A binder at this site on D-ribose pyranase has to satisfy two kinds of surface at once. On one side, strands present backbone groups and a mixture of polar and aliphatic side chains. On the other, a helix sets an aromatic ring among acidic residues. The chemical problem is to cover the nonpolar parts while giving a partner to each polar group taken out of water.

Target sequence: MTETGILNRDIAAELARMGHTDRLLIADAGLAIPDSTRVIDLSLAENVPTAVDVLKELLKHFSVEGIILSQATLDVSPSREREFKACFPPELPCQVVGHPYFRDELTRQVKFAIRTGDFTANSNIILISAGGPRWYCEKS

Starting nanobody (VHH): QVQLQESGGGLVQPGGSLRLSCAASGSLFSLLSFGWYRQPPGKQREWVATINSNGKTYYADSVKGRFAISRDNAKNTVYLQMNDLKPEDTAVYYCNALGRLGLSWGQGTQVTVSS

The predicted pose of the binder on its target:
């Protein structure tokens, strides 16, 4: 068996299918996610895992060029906003959108979602897939 | 890339109306969703309203029923009609294209509501 990389086999498989600019949602325990969106449910118990726990593990294996947050996260759970942003360089693009738009439209536009047990309200983040540092462009 | 320019701000009495415009340059306008944001004095920028590429609209609770976002794809322009303005609506108003990372905020347009 493999002993490195992401151990959850469903998440590992979906990450392998991610292309540049594809979107991935990490959701709290309660966010409504449309039935049309593939959801990998990691929730075990209250705050097991948190959205931050999942984010930190993903970032060991997944390159991100930007994030999308809901205004609700900034308004209701600002310490979670800070924890999310602390996982990235300060210059990483972050777009904040209205919560009804995040909930009703952006949840349909992700390649897949990971459901967490996070009970801190609005602990939701969308990651935008990047090419990693090994990519280069030929000039000329 | 989309370049955005806000206009239509001004000084207005409480209960008055203004219409803000957001002119976009670029051939992709009809495919984009747009948001209006505002930054009140001494506060952080906050979301106000969103319109998607299909014309569906979303509003912050504080402006629902008073503000209307719209778009004109022929003119590459997004509008914010602001009615029944209140002193707490005083802010610099910005527009932005949604889902397009790396866009800088423009200068915005000042709206001042005072008697």
């Amino acid at each position: 068996m493999t002993e490195t990389g992401i151990l959850n086999r469903d998440i590992a498989a979906e990450l392998a299918r991610m292309g540049h600019t594809d979107r991935l949602l990490i959701a709290d325990a309660g966010l409504a996610i449309p039935d049309s969106t593939r959801v990998i449910d990691l929730s075990l118990a209250e705050n097991v895992p948190t959205a931050v726990d999942v984010l930190k593990e993903l970032l060991k294996h997944f390159s991100v060029e930007g994030i999308i947050l809901s205004q609700a996260t900034l308004d209701v759970s600002p310490s979670r906003e800070r924890e999310f942003k602390a996982c990235f360089p300060p210059e990483l693009p972050c777009q904040v959108v209205g919560h009804p738009y995040f909930r009703d439209e952006l949840t349909r536009q992700v390649k897949f979602a990971i459901r967490t047990g996070d009970f801190t309200a609005n602990s939701n983040i969308i990651l935008i897939s990047a090419g990693g540092p090994r990519w280069y462009c030929e000039k000329s | 890339q989309v370049q955005l320019q806000e206009s239509g701000g001004g000084l207005v009495q409480p209960g008055g109306s203004l219409r803000l415009s957001c002119a976009a340059s670029g051939s992709l306008f009809s495919l984009l969703s747009f948001g209006w944001y505002r930054q009140p004095p001494g506060k952080q920028r906050e979301w106000v309203a969103t319109i998607n590429s299909n014309g569906k609209t979303y509003y912050a609770d504080s402006v629902k029923g008073r503000f209307a976002i719209s778009r004109d794809n022929a003119k590459n322009t997004v509008y914010l009609q602001m009615n029944d303005l209140k002193p707490e609506d005083t802010a610099v108003y910005y527009c932005n294209a949604l889902g397009r990372l790396g866009l800088s905020w423009g200068q915005g347009t000042q709206v001042t509501v005072s008697s």

Residues are numbered sequentially along each chain, without an antibody numbering scheme. All structures and binding outcomes here were predicted by computer, not measured.

In the starting model, the binder's CDR2 met the helix. Thr50 and Tyr58 lay against target Tyr101, Tyr58 also covered target Pro100, and Asn52 and Tyr58 hydrogen-bonded to target Glu105. From the framework, Tyr37 bonded to the backbone of target Val96, while Trp47 made a backbone hydrogen bond with target Gln71 and rested on target Gln71, Gly98 and Pro100. In CDR3, Ala97 and Gly99 made backbone hydrogen bonds with target Gln95, Leu98 bridged target Gln95 and Tyr101, and Leu101 covered target Gly66, Pro93 and Ile128.

The call for binder swap Leu98Phe was that predicted binding was sharply down. The leucine in CDR3 had touched both target Gln95 and Tyr101, and with phenylalanine there was no reliable pose. The larger, rigid ring may have fitted poorly between strand and helix. The starting design was kept.

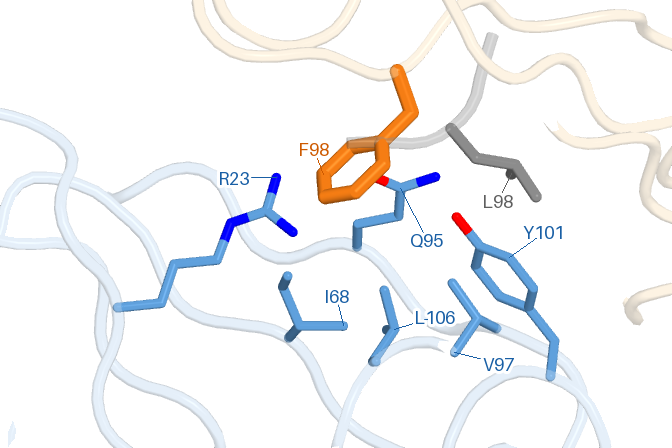
Leu98Phe near target Gln95, Val97 and Tyr101, with the old side chain gray, the new one orange and target residues blue. These views use one predicted model apiece and draw its polar contacts as dashes; some don't hold up in repeat predictions, and the text doesn't count them.

With Leu98Ile, the binder was predicted to hold the target far less tightly than the starting design did. Isoleucine kept target Tyr101 but traded target Gln95 for Val97, and binder Trp47 likewise gained target Val97 while losing Pro100. Since the two side chains are isomers, shape was the likely issue: isoleucine branches closer to the backbone.

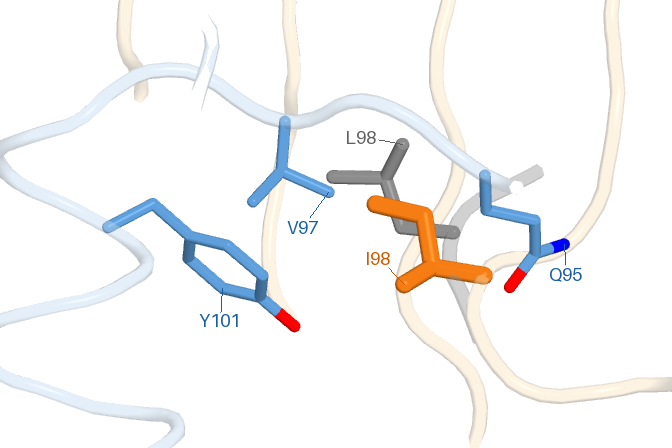
Leu98Ile beside target Gln95, Val97 and Tyr101.

Gly102Ile was tried in CDR3; binding dropped steeply, per the model. Glycine had grazed target Pro93, and isoleucine only grazed target Gln95. The losses fell on its neighbours: binder Gly99 gave up its backbone bond to target Gln95, and binder Leu101 left target Gly66 and Pro93. A branched residue in place of glycine probably reshaped the loop. The starting design stayed ahead.

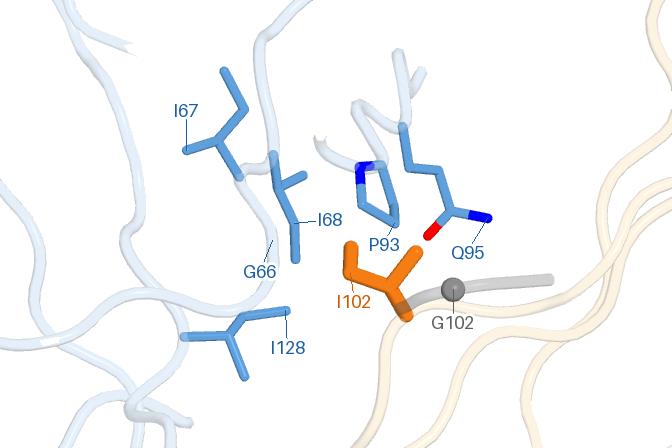
Gly102Ile with target Gly66, Pro93, Gln95 and Ile128, the old binder overlaid on the new pose.

For Ser33Tyr/Thr50Leu/Leu98Glu/Gly99Tyr, the call was a large fall in predicted binding. The first three positions had all touched target Tyr101, Ser33 in CDR1 only lightly, and Gly99 had bonded to target Gln95. The variant could not be placed with confidence. Added bulk and a charge at a nonpolar contact were both plausible causes, but no single swap could be blamed.

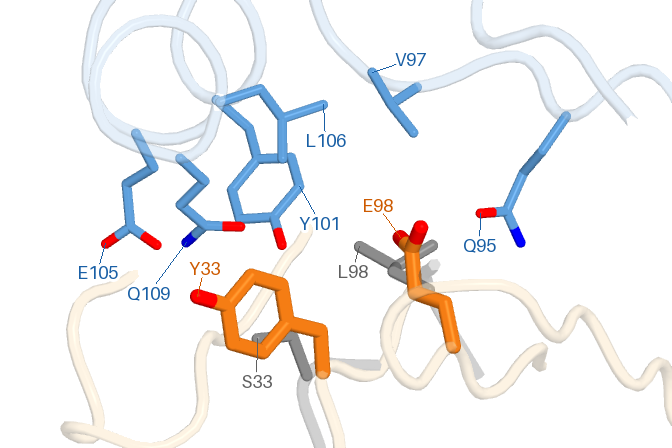
Leu98Glu and Ser33Tyr near target Gln95, Tyr101 and Glu105, the variant overlaid on the earlier design's pose.

With Leu98Phe/Gly99Ser, the modelled binder appeared to bind much less tightly than the starting design. Both original residues had engaged target Gln95, and no trustworthy pose emerged for their replacements. A serine next door evidently did not rescue the phenylalanine.

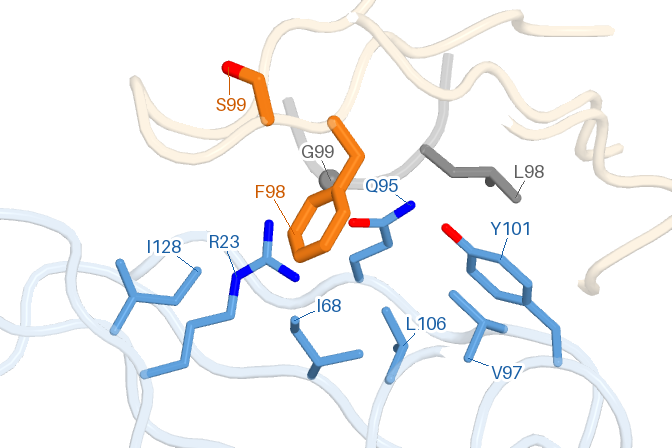
Leu98Phe/Gly99Ser among target Arg23, Ile68, Gln95 and Tyr101.

Asn54Arg was tried in CDR2; binding rose, per the model. Asparagine had made no lasting contact, whereas arginine just reached target Glu105, and binder Leu101 gained a contact with target Glu65. A long, positive side chain plausibly suited the acidic helix, although so light a touch left the explanation uncertain. This variant became the best design so far, and Arg54 was carried forward.

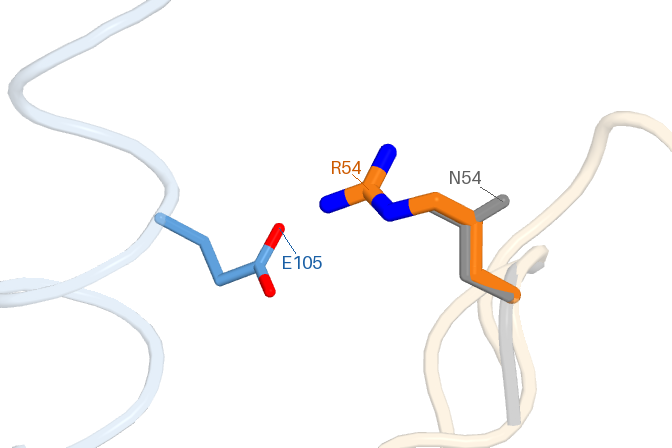
Asn54Arg and target Glu105.

The call on Ser33Gly/Tyr58Val/Asn96Tyr/Leu98Ala was that computed binding was far below the best design so far. Binder Tyr58 had lain against target Pro100, Tyr101 and Glu105 and bonded to the last, which needs a reach and a hydroxyl that valine lacks. The swaps at 33 and 98 removed more material around target Tyr101, while position 96 grew beside target Gln95. Lost packing was a reasonable guess, but there was no dependable pose to check it against.

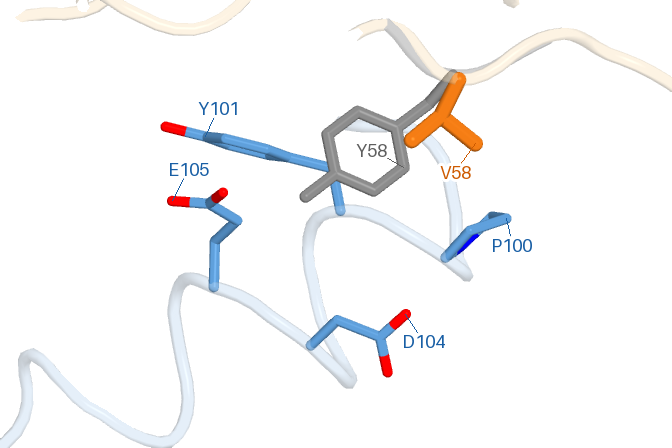
Tyr58Val with target Pro100, Tyr101, Asp104 and Glu105, the variant overlaid on the earlier design's pose.

With Ser33Thr/Asn52Thr/Leu98Phe/Gly102Phe, the binder was expected to bind less tightly. Both threonines settled against target Tyr101, but the bond from binder position 52 to target Glu105 went, and binder Phe102 found no stable partner. Binder Phe98 touched target Ile68, Gln95, Val97 and Tyr101, while its neighbours Ala97 and Gly99 lost their backbone bonds to target Gln95. Broader packing apparently did not repay the missing hydrogen bonds.

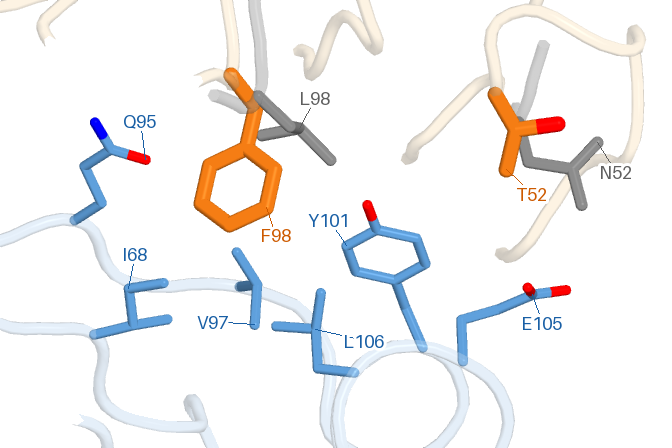
Leu98Phe and Asn52Thr with target Ile68, Gln95, Tyr101 and Glu105.

Asn96Asp was tried in CDR3; binding held about steady, per the model. Aspartate turned a glancing contact with target Gln95 into a hydrogen bond. The cost of drawing a carboxylate out of water may have cancelled the gain. The swap was not kept.

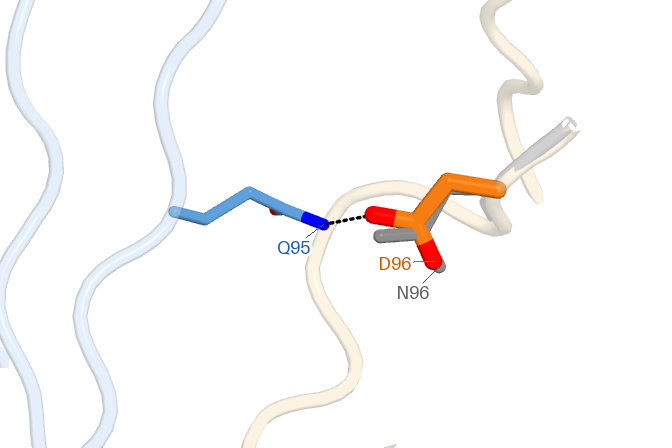
Asn96Asp beside target Gln95.

For Asn52Thr/Arg54Lys/Gly99Ser/Leu103Thr, the call was that predicted binding was down. Binder Thr52 touched target Tyr101 and Glu105 without asparagine's hydrogen bond, and Lys54 lost arginine's light contact with that glutamate. In CDR3, Ser99 preserved the backbone bond to target Gln95, and position 103 had no regular contact before or after. The contacts pointed toward CDR2, though the swaps were not separated.

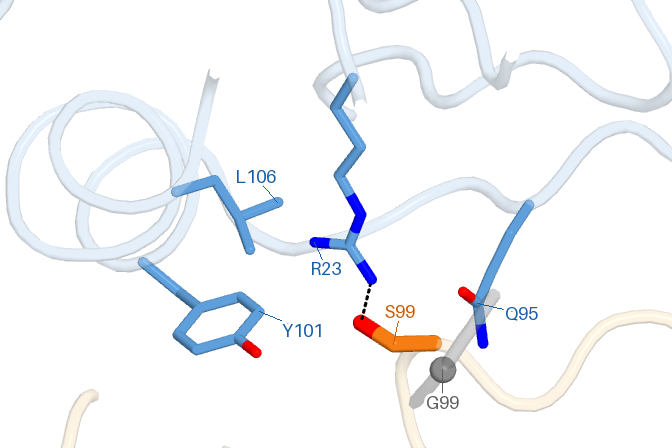
Gly99Ser near target Arg23, Gln95, Tyr101 and Leu106.

With Thr50Met/Gly102Tyr, the binder appeared in the model to bind less tightly. Methionine in CDR2 kept target Tyr101 and extended to target Val97, while tyrosine merely brushed target Gln95. Meanwhile binder Trp47 lost both its bond and its packing with target Gln71, and binder Tyr37 lost packing with target Val96. The added bulk may have eased the framework away from the target. Asn54Arg alone remained the best design so far.

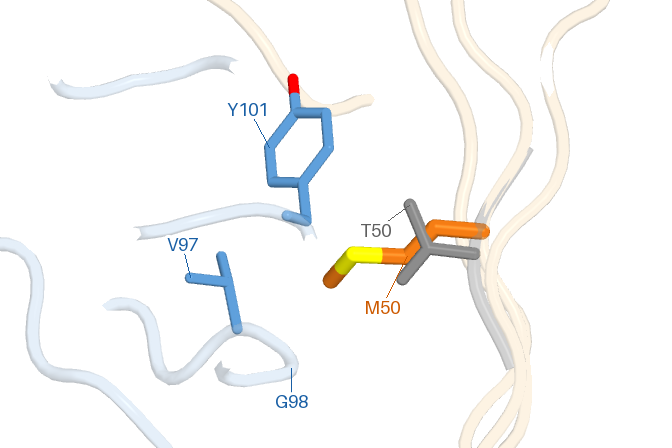
Thr50Met with target Val97, Gly98 and Tyr101.

Ser33Asp/Leu103Pro was tried; modelled binding rose. Where serine had only skimmed target Tyr101, aspartate lay against it and hydrogen-bonded to it, despite the like charge of target Glu105 nearby. Proline, like the leucine before it, made no consistent contact, though it may have stiffened CDR3. Either swap could have contributed, and both were carried forward in the new best design so far.

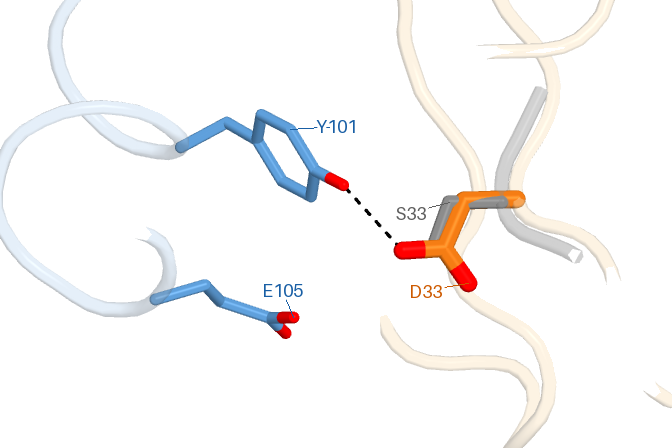
Ser33Asp beside target Tyr101 and Glu105.

The call for Leu98Phe on this background was that predicted binding was down. Leucine here rested on target Tyr101, and phenylalanine added target Arg23, Ile68 and Gln95. Yet binder Ala97 and Gly99 again lost their backbone bonds to target Gln95. As a lone swap, this tied the loss to the ring, which probably found room by displacing the loop's backbone. Leucine stayed.

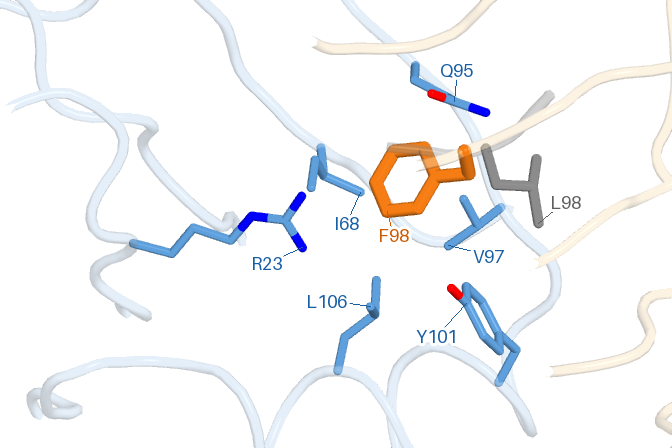
Leu98Phe among target Arg23, Ile68, Gln95 and Tyr101.

With Leu98Phe/Leu101Ala, the binder was predicted to bind far less tightly. The ring met target Ile68, Gln95, Tyr101 and Leu106, and the same backbone bonds disappeared. Alanine also gave up leucine's contact with target Glu65. New hydrogen bonds from binder Tyr37 and Asn96 to target Gln95 did not compensate, perhaps because CDR3 had now been loosened at both positions.

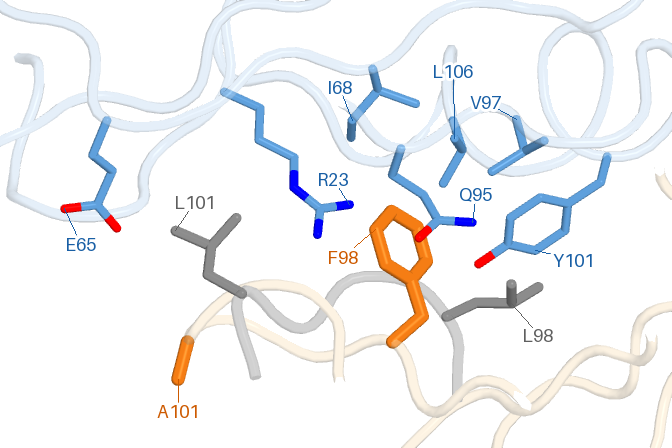
Leu98Phe/Leu101Ala with target Glu65, Ile68, Gln95, Tyr101 and Leu106.

Asp33Val/Asn52Val/Leu101Ala/Gly102Arg was tried; binding rose, per the model. Both valines lay against target Tyr101, and Val52 also touched target Glu105. They gave up the hydrogen bonds at those positions but offered the ring nonpolar surface, and the acid near the glutamate was gone. In CDR3, Ala101 touched target Glu65 and Pro93 and made a backbone bond to target Gln95, while binder Ala97 lost its own. Binder Arg102 leaned on target Pro93, where glycine had by then had no firm contact. Alanine had been idle alongside Phe98, so its value seemed to depend on the surrounding loop. No swap could be credited alone, and all four entered the best design so far.

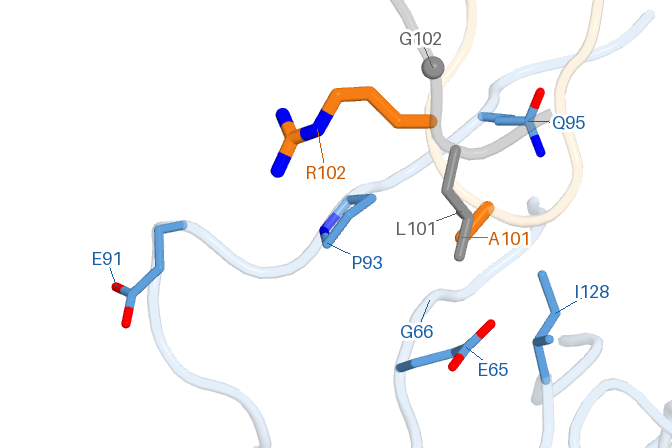
Leu101Ala and Gly102Arg with target Glu65, Glu91, Pro93 and Gln95.

For Arg102Pro, the call was that predicted binding was steeply down. Proline scarcely reached target Pro93, and binder Ala101 lost its contacts with target Glu65 and Pro93 along with its backbone bond to target Gln95. Proline's constrained backbone probably could not follow the path that had seated its neighbour. Arginine was retained.

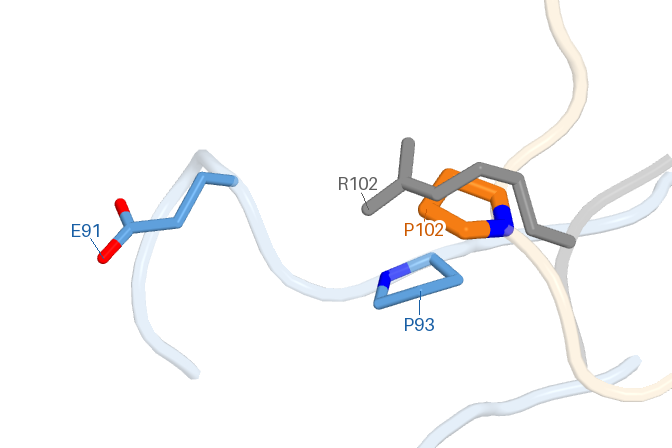
Arg102Pro near target Glu91 and Pro93.

The best design overall was therefore Ser33Val/Asn52Val/Asn54Arg/Leu101Ala/Gly102Arg/Leu103Pro relative to the start. It was predicted to bind far better than the starting nanobody, and its interface was modelled with confidence.

Final sequence: QVQLQESGGGLVQPGGSLRLSCAASGSLFSLLVFGWYRQPPGKQREWVATIVSRGKTYYADSVKGRFAISRDNAKNTVYLQMNDLKPEDTAVYYCNALGRARPSWGQGTQVTVSS

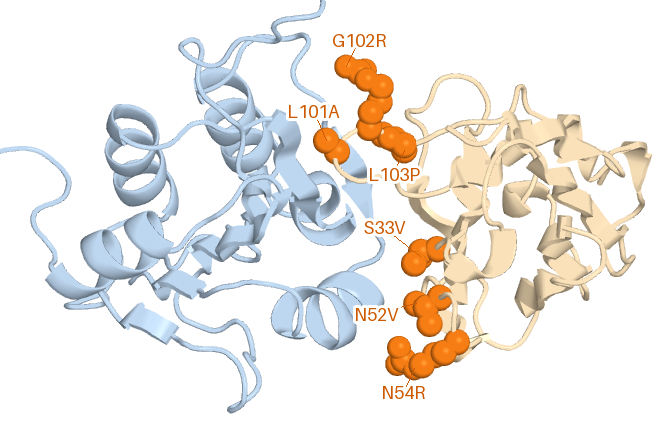
The whole final complex, with the target pale blue, the binder pale orange and side chains that differ from the start as orange spheres.

At the helix, the predictions favored surrounding target Tyr101 with compact side chains, binder Val33, Thr50 and Val52, together with Leu98 and Tyr58. Target Glu105 took a hydrogen bond from binder Tyr58 and, in the final model, a salt bridge from binder Arg54, the only swap to improve predicted binding by itself. The framework aromatics Tyr37 and Trp47 kept their bonds to target Val96 and Gln71.

At the strands, the predictions favored a CDR3 able to make backbone hydrogen bonds with target Gln95, finally through the small residues Gly99 and Ala101. Around them, binder Arg100 paired with target Glu65 and touched target Thr21, binder Arg102 covered target Pro93, and binder Pro103 rested on target Gln95.

Binder position 98 did best as leucine: every variant with phenylalanine, isoleucine, glutamate or alanine there fared worse, although the last two came only with other swaps. The predictions also argued against isoleucine or proline at binder position 102 and, less directly, against aromatics there or larger residues at 50. Individual hydrogen bonds could be traded, but extra packing never improved predicted binding when it came with the loss of CDR3's backbone hold on target Gln95 or the framework's hold on target Gln71.